# Fitting a minibinder to an IraD/Gp25-like protein

The target, an IraD/Gp25-like domain-containing protein from Hyphomicrobiales (possibly a single domain of it): MVQIDYLHWQHKVTLGANAAWGEIAVGLDDLHQAVRIIVLTPKRSVPTEPEKFCDALDYIDRPPAVAIPAIKRAVWDAITLWEPRIVLDGIEAEMVDLAHYAITISWHPVEGVLKEIQRTKVLLQEAA

The starting design, an 89-residue minibinder: SGELEEELEELAKKAKDAESIEKVAREMAEKVVEYLKKHGLFKSRKAMMSIAQEVPKMMSKLADEGILTEEQRRKLLQKFMQELMKLMQ

The two are predicted to dock like this:
């Protein structure tokens, strides 16, 4: 779907400077959710697009010294490839229990007047 | 895989600091778009998915071999994608 093909109000959100505060807040909530979806959706979950999203879950059973760098790379690359509306500022990963990782993703929107660093928190663990 | 892949890899090896990362990322994105246009693949979804699979793999190889640091690799990938998206607009 072509992003520009949706309503002109979404073009205002992309430009940022002319967006109303309510539209900005909804846009940020959407971006947080997009980031969570990318990180939590394993590759091969979308049959028509098997390369999409993130293989960070493949590493949660590895020793932490190996798992943490691999998780950070997988998360960085997945968001970089699949969410072009943001700029990543950093990824932090912490083992909070065996095979359970708390990931903090720091980012800011590519466009807009808002310069505040956003933080999306995600818990990586085996799905039920 | 051939000629484009080799050209992109040789460019990526030069991405050592902030200035060179920006320049290299732009050159890589330009070469990718030039290649796609030459082969009638510009804005092809399948071609873009192939790029999104192969370029990160090549950059990861360079980092695993110690040719790039992980920080250089991450910055290069992010800037490359930004430049590529600009050219695809």

The site centered on a helical stretch of the target carrying R73, W76, D77, T80, L81 and W82, with the strand residues V87 and L88 and the loop residue E51 nearby. The binder met it mainly with helices 3 and 4. Both chains have an arginine at position 73, so ownership matters whenever R73 comes up.

The structures and binding effects here, however plausible, were computed and never measured. Each step made one mutation in the reference, meaning the best design up to that point, and was compared with it.

## Facing the target's helix and strand

Honestly, the first mutant, S60->R, looked like a big step backward in the prediction. The binder's S60, on helix 3, had made a hydrogen bond to the target's R73. Arginine instead lay against that residue and formed a salt bridge with the target's D77, while the binder's A52 lost its packing on the target's W82. A new salt bridge sounds attractive, but fitting so long a side chain here may have disturbed the seating of the helix.

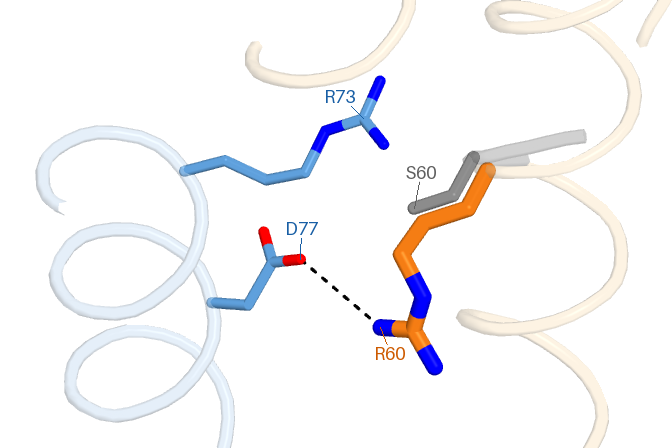
S60->R beside the target's R73 and D77, with the old side chain in gray, the new one in orange and target residues in blue. Here and below, any dashes link polar atoms that lie close in one sampled model; the text goes by what most predictions agree on, which may be fewer bonds.

The predicted outcome of R74->W for engagement of the target was a heavy loss. On helix 4, the binder's R74 had rested against the target's W76 and hydrogen-bonded to it through the backbone. Tryptophan kept both interactions and also reached the target's K72, so the contacts did not explain the drop. Perhaps the rigid ring was awkward to accommodate.

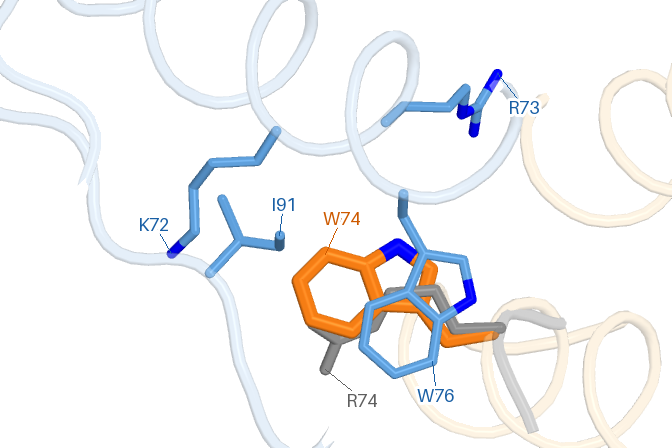
R74->W with the target's K72, R73, W76 and I91.

In this model, Q78->E appeared to leave the binder much worse at binding. The binder's Q78, on helix 4, had nestled against the target's W76, V87 and L88 and made a hydrogen bond to the L88 backbone. With glutamate, the complex could not be placed reliably. Glutamate has nearly the same shape, but it cannot donate a hydrogen bond and would bring a charge into greasy surroundings, either of which could have been costly.

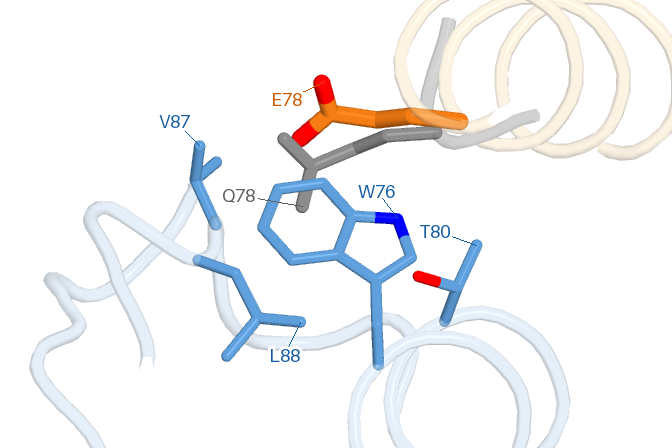
Q78->E among the target's W76, T80, V87 and L88.

Adding Q82->E to the binder was expected to make binding weaker. One turn further along helix 4, the binder's Q82 had only grazed the target's V87, and glutamate made no lasting contact. The penalty was milder than at position 78, plausibly because this residue sat at the rim, where a charge can stay in water.

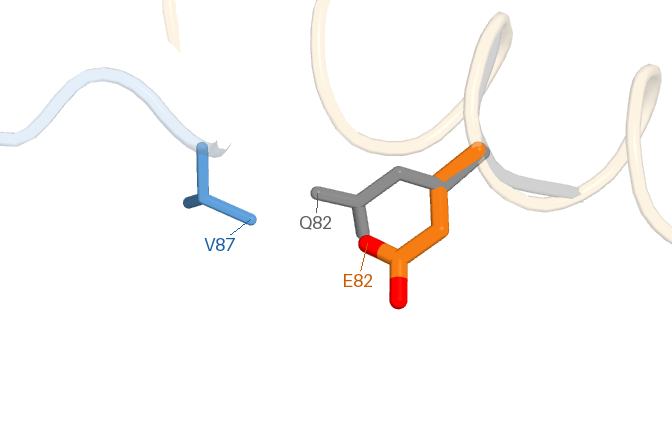
Q82->E near the target's V87.

Next came R73->W on the binder's helix 4, and relative to the reference, predicted binding deteriorated sharply. The binder's R73 had lain against the target's R73, despite their like charges, and formed a salt bridge with the target's D77. Arginines can stack their flat ends together, especially with an acid nearby to offset the charge. Tryptophan offered a flat face without the positive charge, and no dependable binding arrangement emerged. The starting design remained the reference.

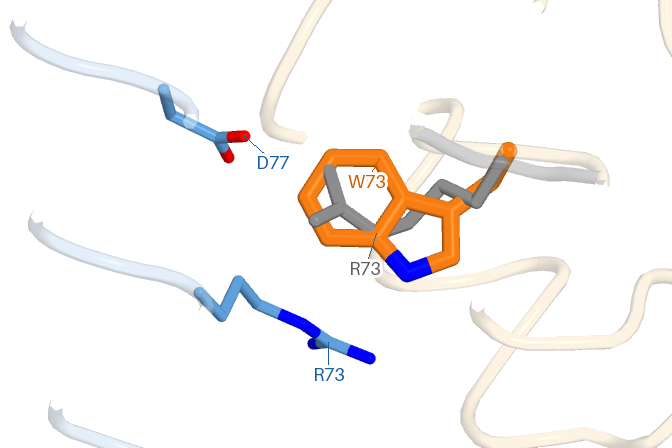
The binder's R73->W, overlaid on the earlier design's pose, with the target's R73 and D77.

## Along helix 3 and around the paired arginines

The Q53->I mutant looked like an improvement in the model. The binder's Q53, on helix 3, had packed against the target's loop residue E51, and isoleucine did the same. With the partner unchanged, the contacts gave no clear reason. One possibility is that a compact hydrophobic group suited the carbon portion of E51 better than a flexible amide did. This design became the reference, and I53 was carried forward.

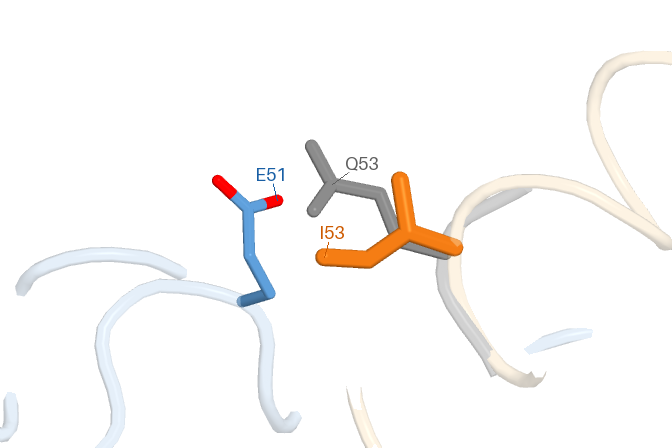
Q53->I next to the target's E51.

For S60->W, the computed outcome was a large loss. The serine's hydrogen bond to the target's R73 gave way to a ring pressed against that arginine and a hydrogen bond to the target's D77. Elsewhere, the binder's M85 picked up the target's P84. As with arginine at this position, a larger residue found new partners and still fared badly, which suggested that there was little room to spare.

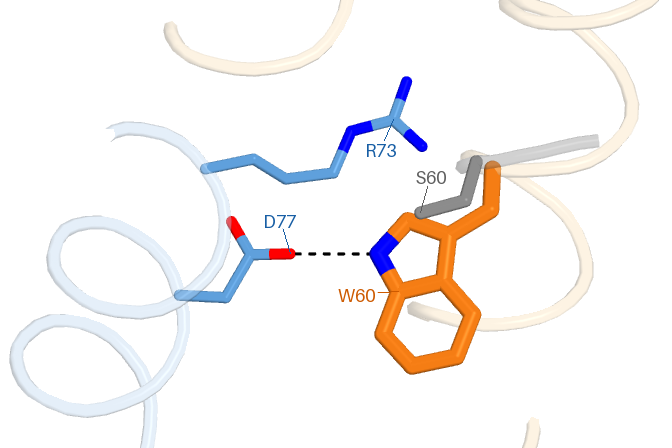
S60->W with the target's R73 and D77.

In the model, S60->T appeared to leave the binder worse at binding the target. Threonine kept a hydroxyl, yet it lost the hydrogen bond to the target's R73 and only brushed R73 and D77. Its extra methyl group may have turned the hydroxyl away. It cost less than arginine or tryptophan had, consistent with a position that favored a small, precisely placed polar group.

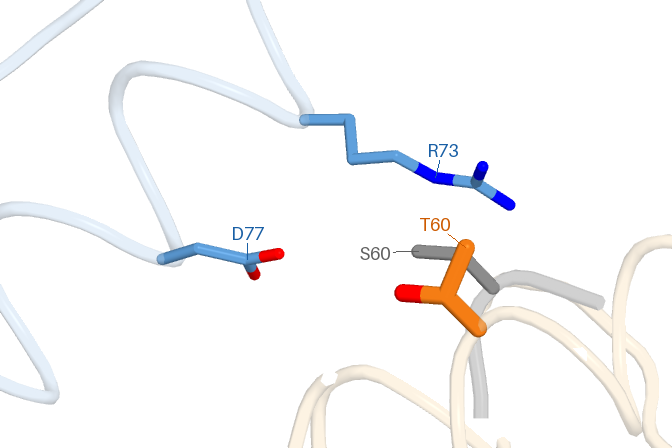
S60->T with the target's R73 and D77.

Putting R73->E into the binder was predicted to make binding far weaker. On paper, this replaced a like-charge pairing with an attraction to the target's R73. But it also removed the salt bridge to the target's D77 and set one acid near another, and the model found no convincing pose. The binder's arginine was probably worth more as a partner for D77 than it cost in repulsion.

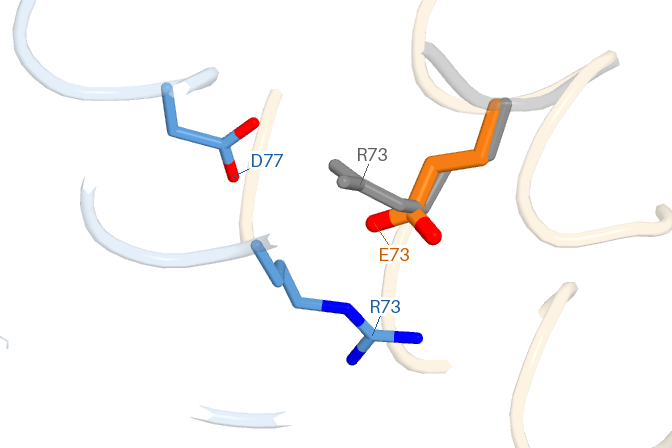
The binder's R73->E, superimposed on the earlier design's pose, with the target's R73 and D77.

With D64->V, computed binding fell well below that of the reference. The binder's D64, on helix 3, had formed a salt bridge with the target's R73, whereas valine kept no stable contact with the target. The binder's M85 again gained packing on the target's P84, without rescuing the design. Losing an acid beside the two closely spaced arginines was the likely problem.

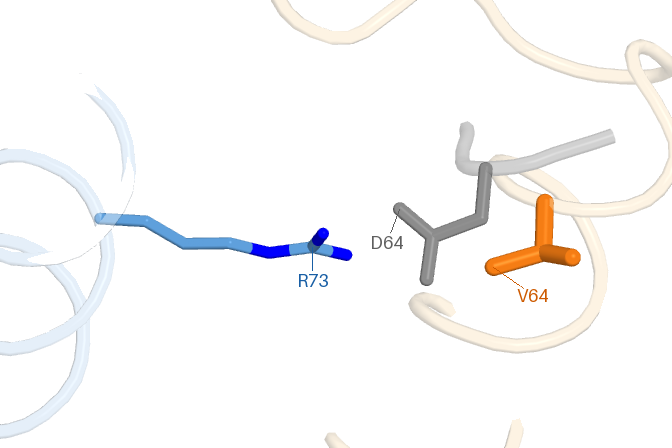
D64->V near the target's R73.

## The tryptophan surfaces and their neighbors

Honestly, the M49->R mutant looked like a wash in the prediction. The binder's M49, on helix 3, had packed on the target's W82, while arginine gave that up and just skimmed the target's T48. Methionine against tryptophan is usually a comfortable pairing, but this one seemed dispensable, or its loss was offset in some way the contacts did not show. The reference kept M49.

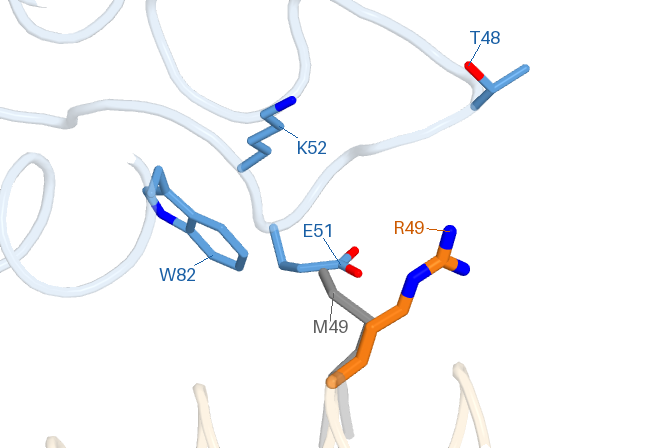
M49->R with the target's T48, E51, K52 and W82.

The modelled outcome of R74->S for engagement of the target was essentially no change. Like the binder's original arginine, serine touched the target's W76 and kept the backbone hydrogen bond to it. That bond does not require a long or charged side chain, which may be why trimming was tolerated although the bulky tryptophan had not been. With nothing gained, R74 stayed.

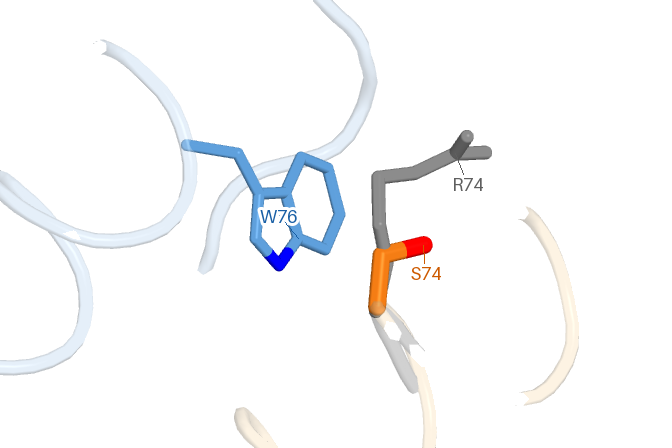
R74->S against the target's W76.

In this model, A63->D appeared to leave the binder far worse at binding. The binder's A63, on helix 3, had made only glancing contact with the target's R73, and the aspartate variant had no trustworthy pose. An acid near an arginine might seem a natural fit, but the binder already had D64 and E70 there. Another could have crowded the cluster or destabilized the helix, since aspartate is a much poorer helix former than alanine.

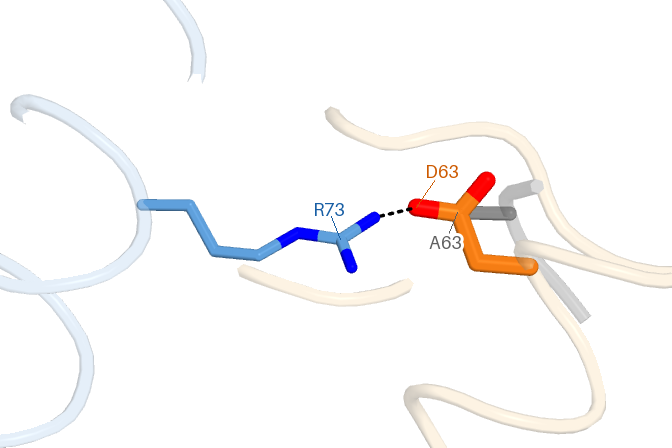
A63->D near the target's R73.

Adding A52->W was expected to make binding no different. In the reference, the binder's A52 on helix 3 only lightly touched the target's L81 and W82. Tryptophan packed against both and hydrogen-bonded to the L81 backbone. There was evidently room for the ring in the model, but the richer contacts brought no predicted benefit, and the mutation was not kept.

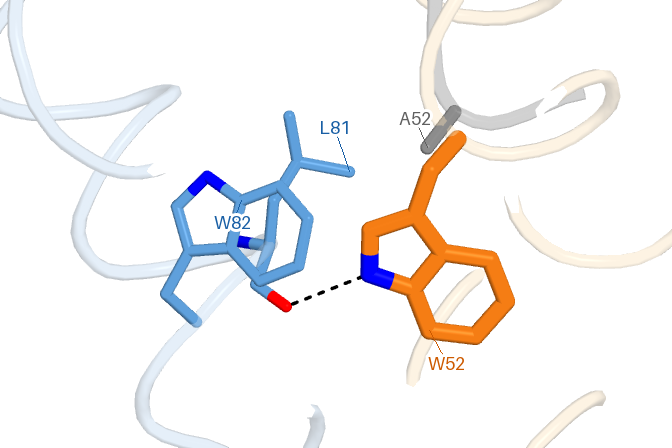
A52->W against the target's L81 and W82.

## Loop contacts and the charged cluster

For R45->W, predicted binding deteriorated severely relative to the reference. The binder's R45, in a loop, had formed a salt bridge with the target's E49 in the starting design, but had no persistent target contact in the current reference. Even so, the tryptophan variant could not be positioned with confidence. The contacts left this unexplained, though the loop's shape or its charge may have mattered.

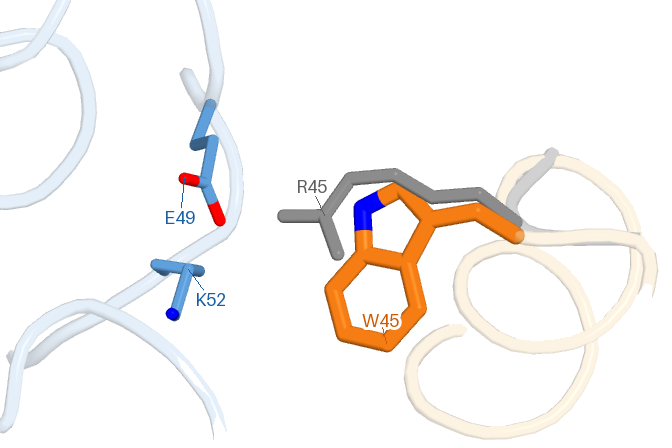
R45->W, laid over the earlier design's pose, with the target's E49 and K52.

The binder's R73->S mutant looked like a major step backward in the model. Serine was too short and uncharged to replace arginine's packing on the target's R73 and its salt bridge to D77, and again no reliable pose resulted. Aromatic, acidic and small polar replacements had now all fared very poorly. Each removed the positive charge, which pointed to the D77 salt bridge as a likely anchor.

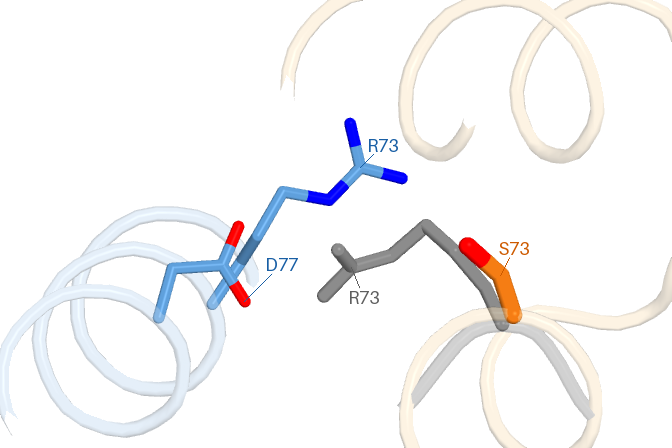
The binder's R73->S, overlaid on the earlier design's pose, with the target's R73 and D77.

The predicted outcome of E70->R was a steep loss. The binder's E70, on helix 4, had formed a salt bridge with the target's R73, and after the charge reversal the model could not settle on a complex. The mutation took away an acid and added an arginine near the existing pair, presumably tipping a balanced cluster into repulsion.

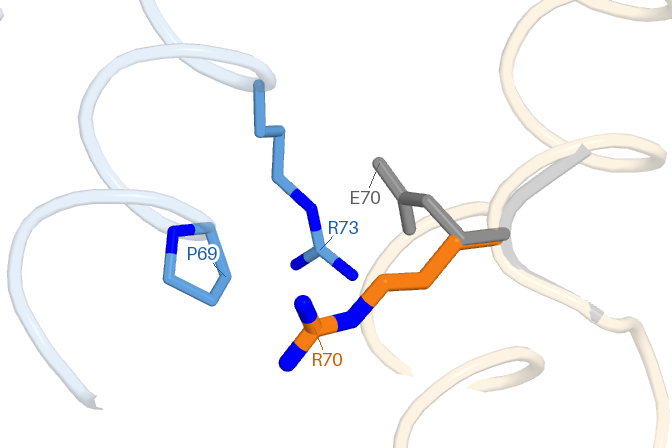
E70->R, superimposed on the earlier design's pose, with the target's P69 and R73.

In this model, I53->V appeared to leave the binder better at binding the target. Valine, one carbon smaller than isoleucine, still packed on the target's E51, and the binder shifted its pose. The shorter side chain may have let helix 3 settle more comfortably, although the unchanged partner could not confirm that. This design became the reference.

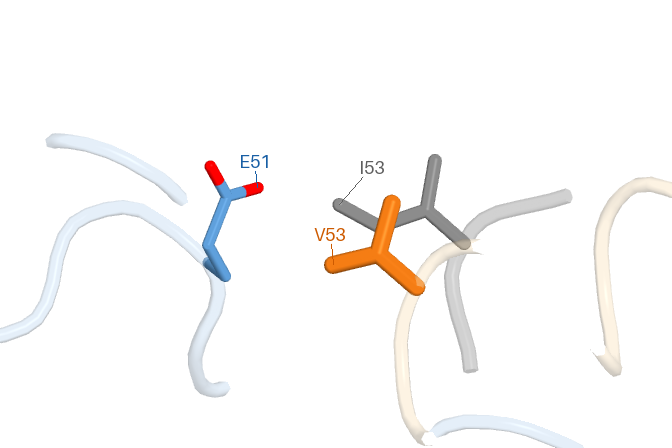
I53->V next to the target's E51.

## What this target wants from a binder

The best design overall was the V53 variant: SGELEEELEELAKKAKDAESIEKVAREMAEKVVEYLKKHGLFKSRKAMMSIAVEVPKMMSKLADEGILTEEQRRKLLQKFMQELMKLMQ

It differed from the start only by Q53->V, was predicted to bind better, and had a confidently modelled interface. The central contacts persisted, while the binder's R45 and M48 now rested on the target's V2 and M1, respectively, and its Q78 no longer packed on the target's V87.

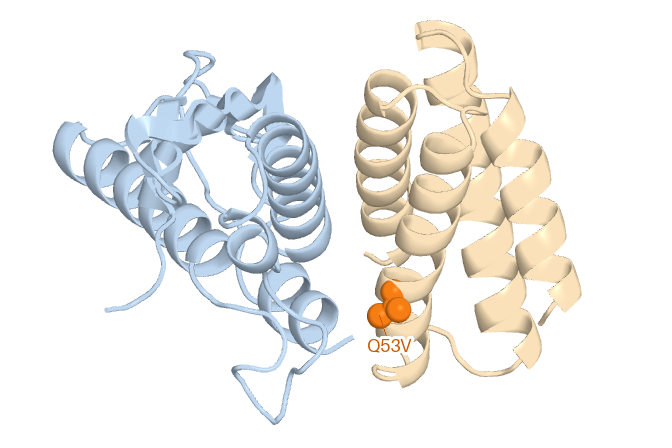
The whole final complex, with the target in pale blue, the binder in pale orange and the side chain that differs from the start as orange spheres.

The predictions favored a balanced polar network around the target's R73 and D77. On the binder, that meant acids at 64 and 70, arginine at 73, a small serine at 60 and alanine at 63. They also favored a neutral glutamine at binder position 78 to meet the target's L88 backbone, and a compact hydrophobic residue at 53 against the target's E51, with valine the best of those tried. The binder's P56, L77 and M81 supplied packing along the target's D77, T80 and L81, but their importance was not tested.

Binder positions 49 and 52 tolerated the substitutions tried, and 74 accepted serine, all without predicted gain. The changes to avoid in the binder were extra bulk at 60, tryptophan at 45 or 74, acids at 63, 78 or 82, and removing or reversing the charges at 64, 70 and 73. In these models, keeping that network intact and refining the fit at its edge did more than adding contacts.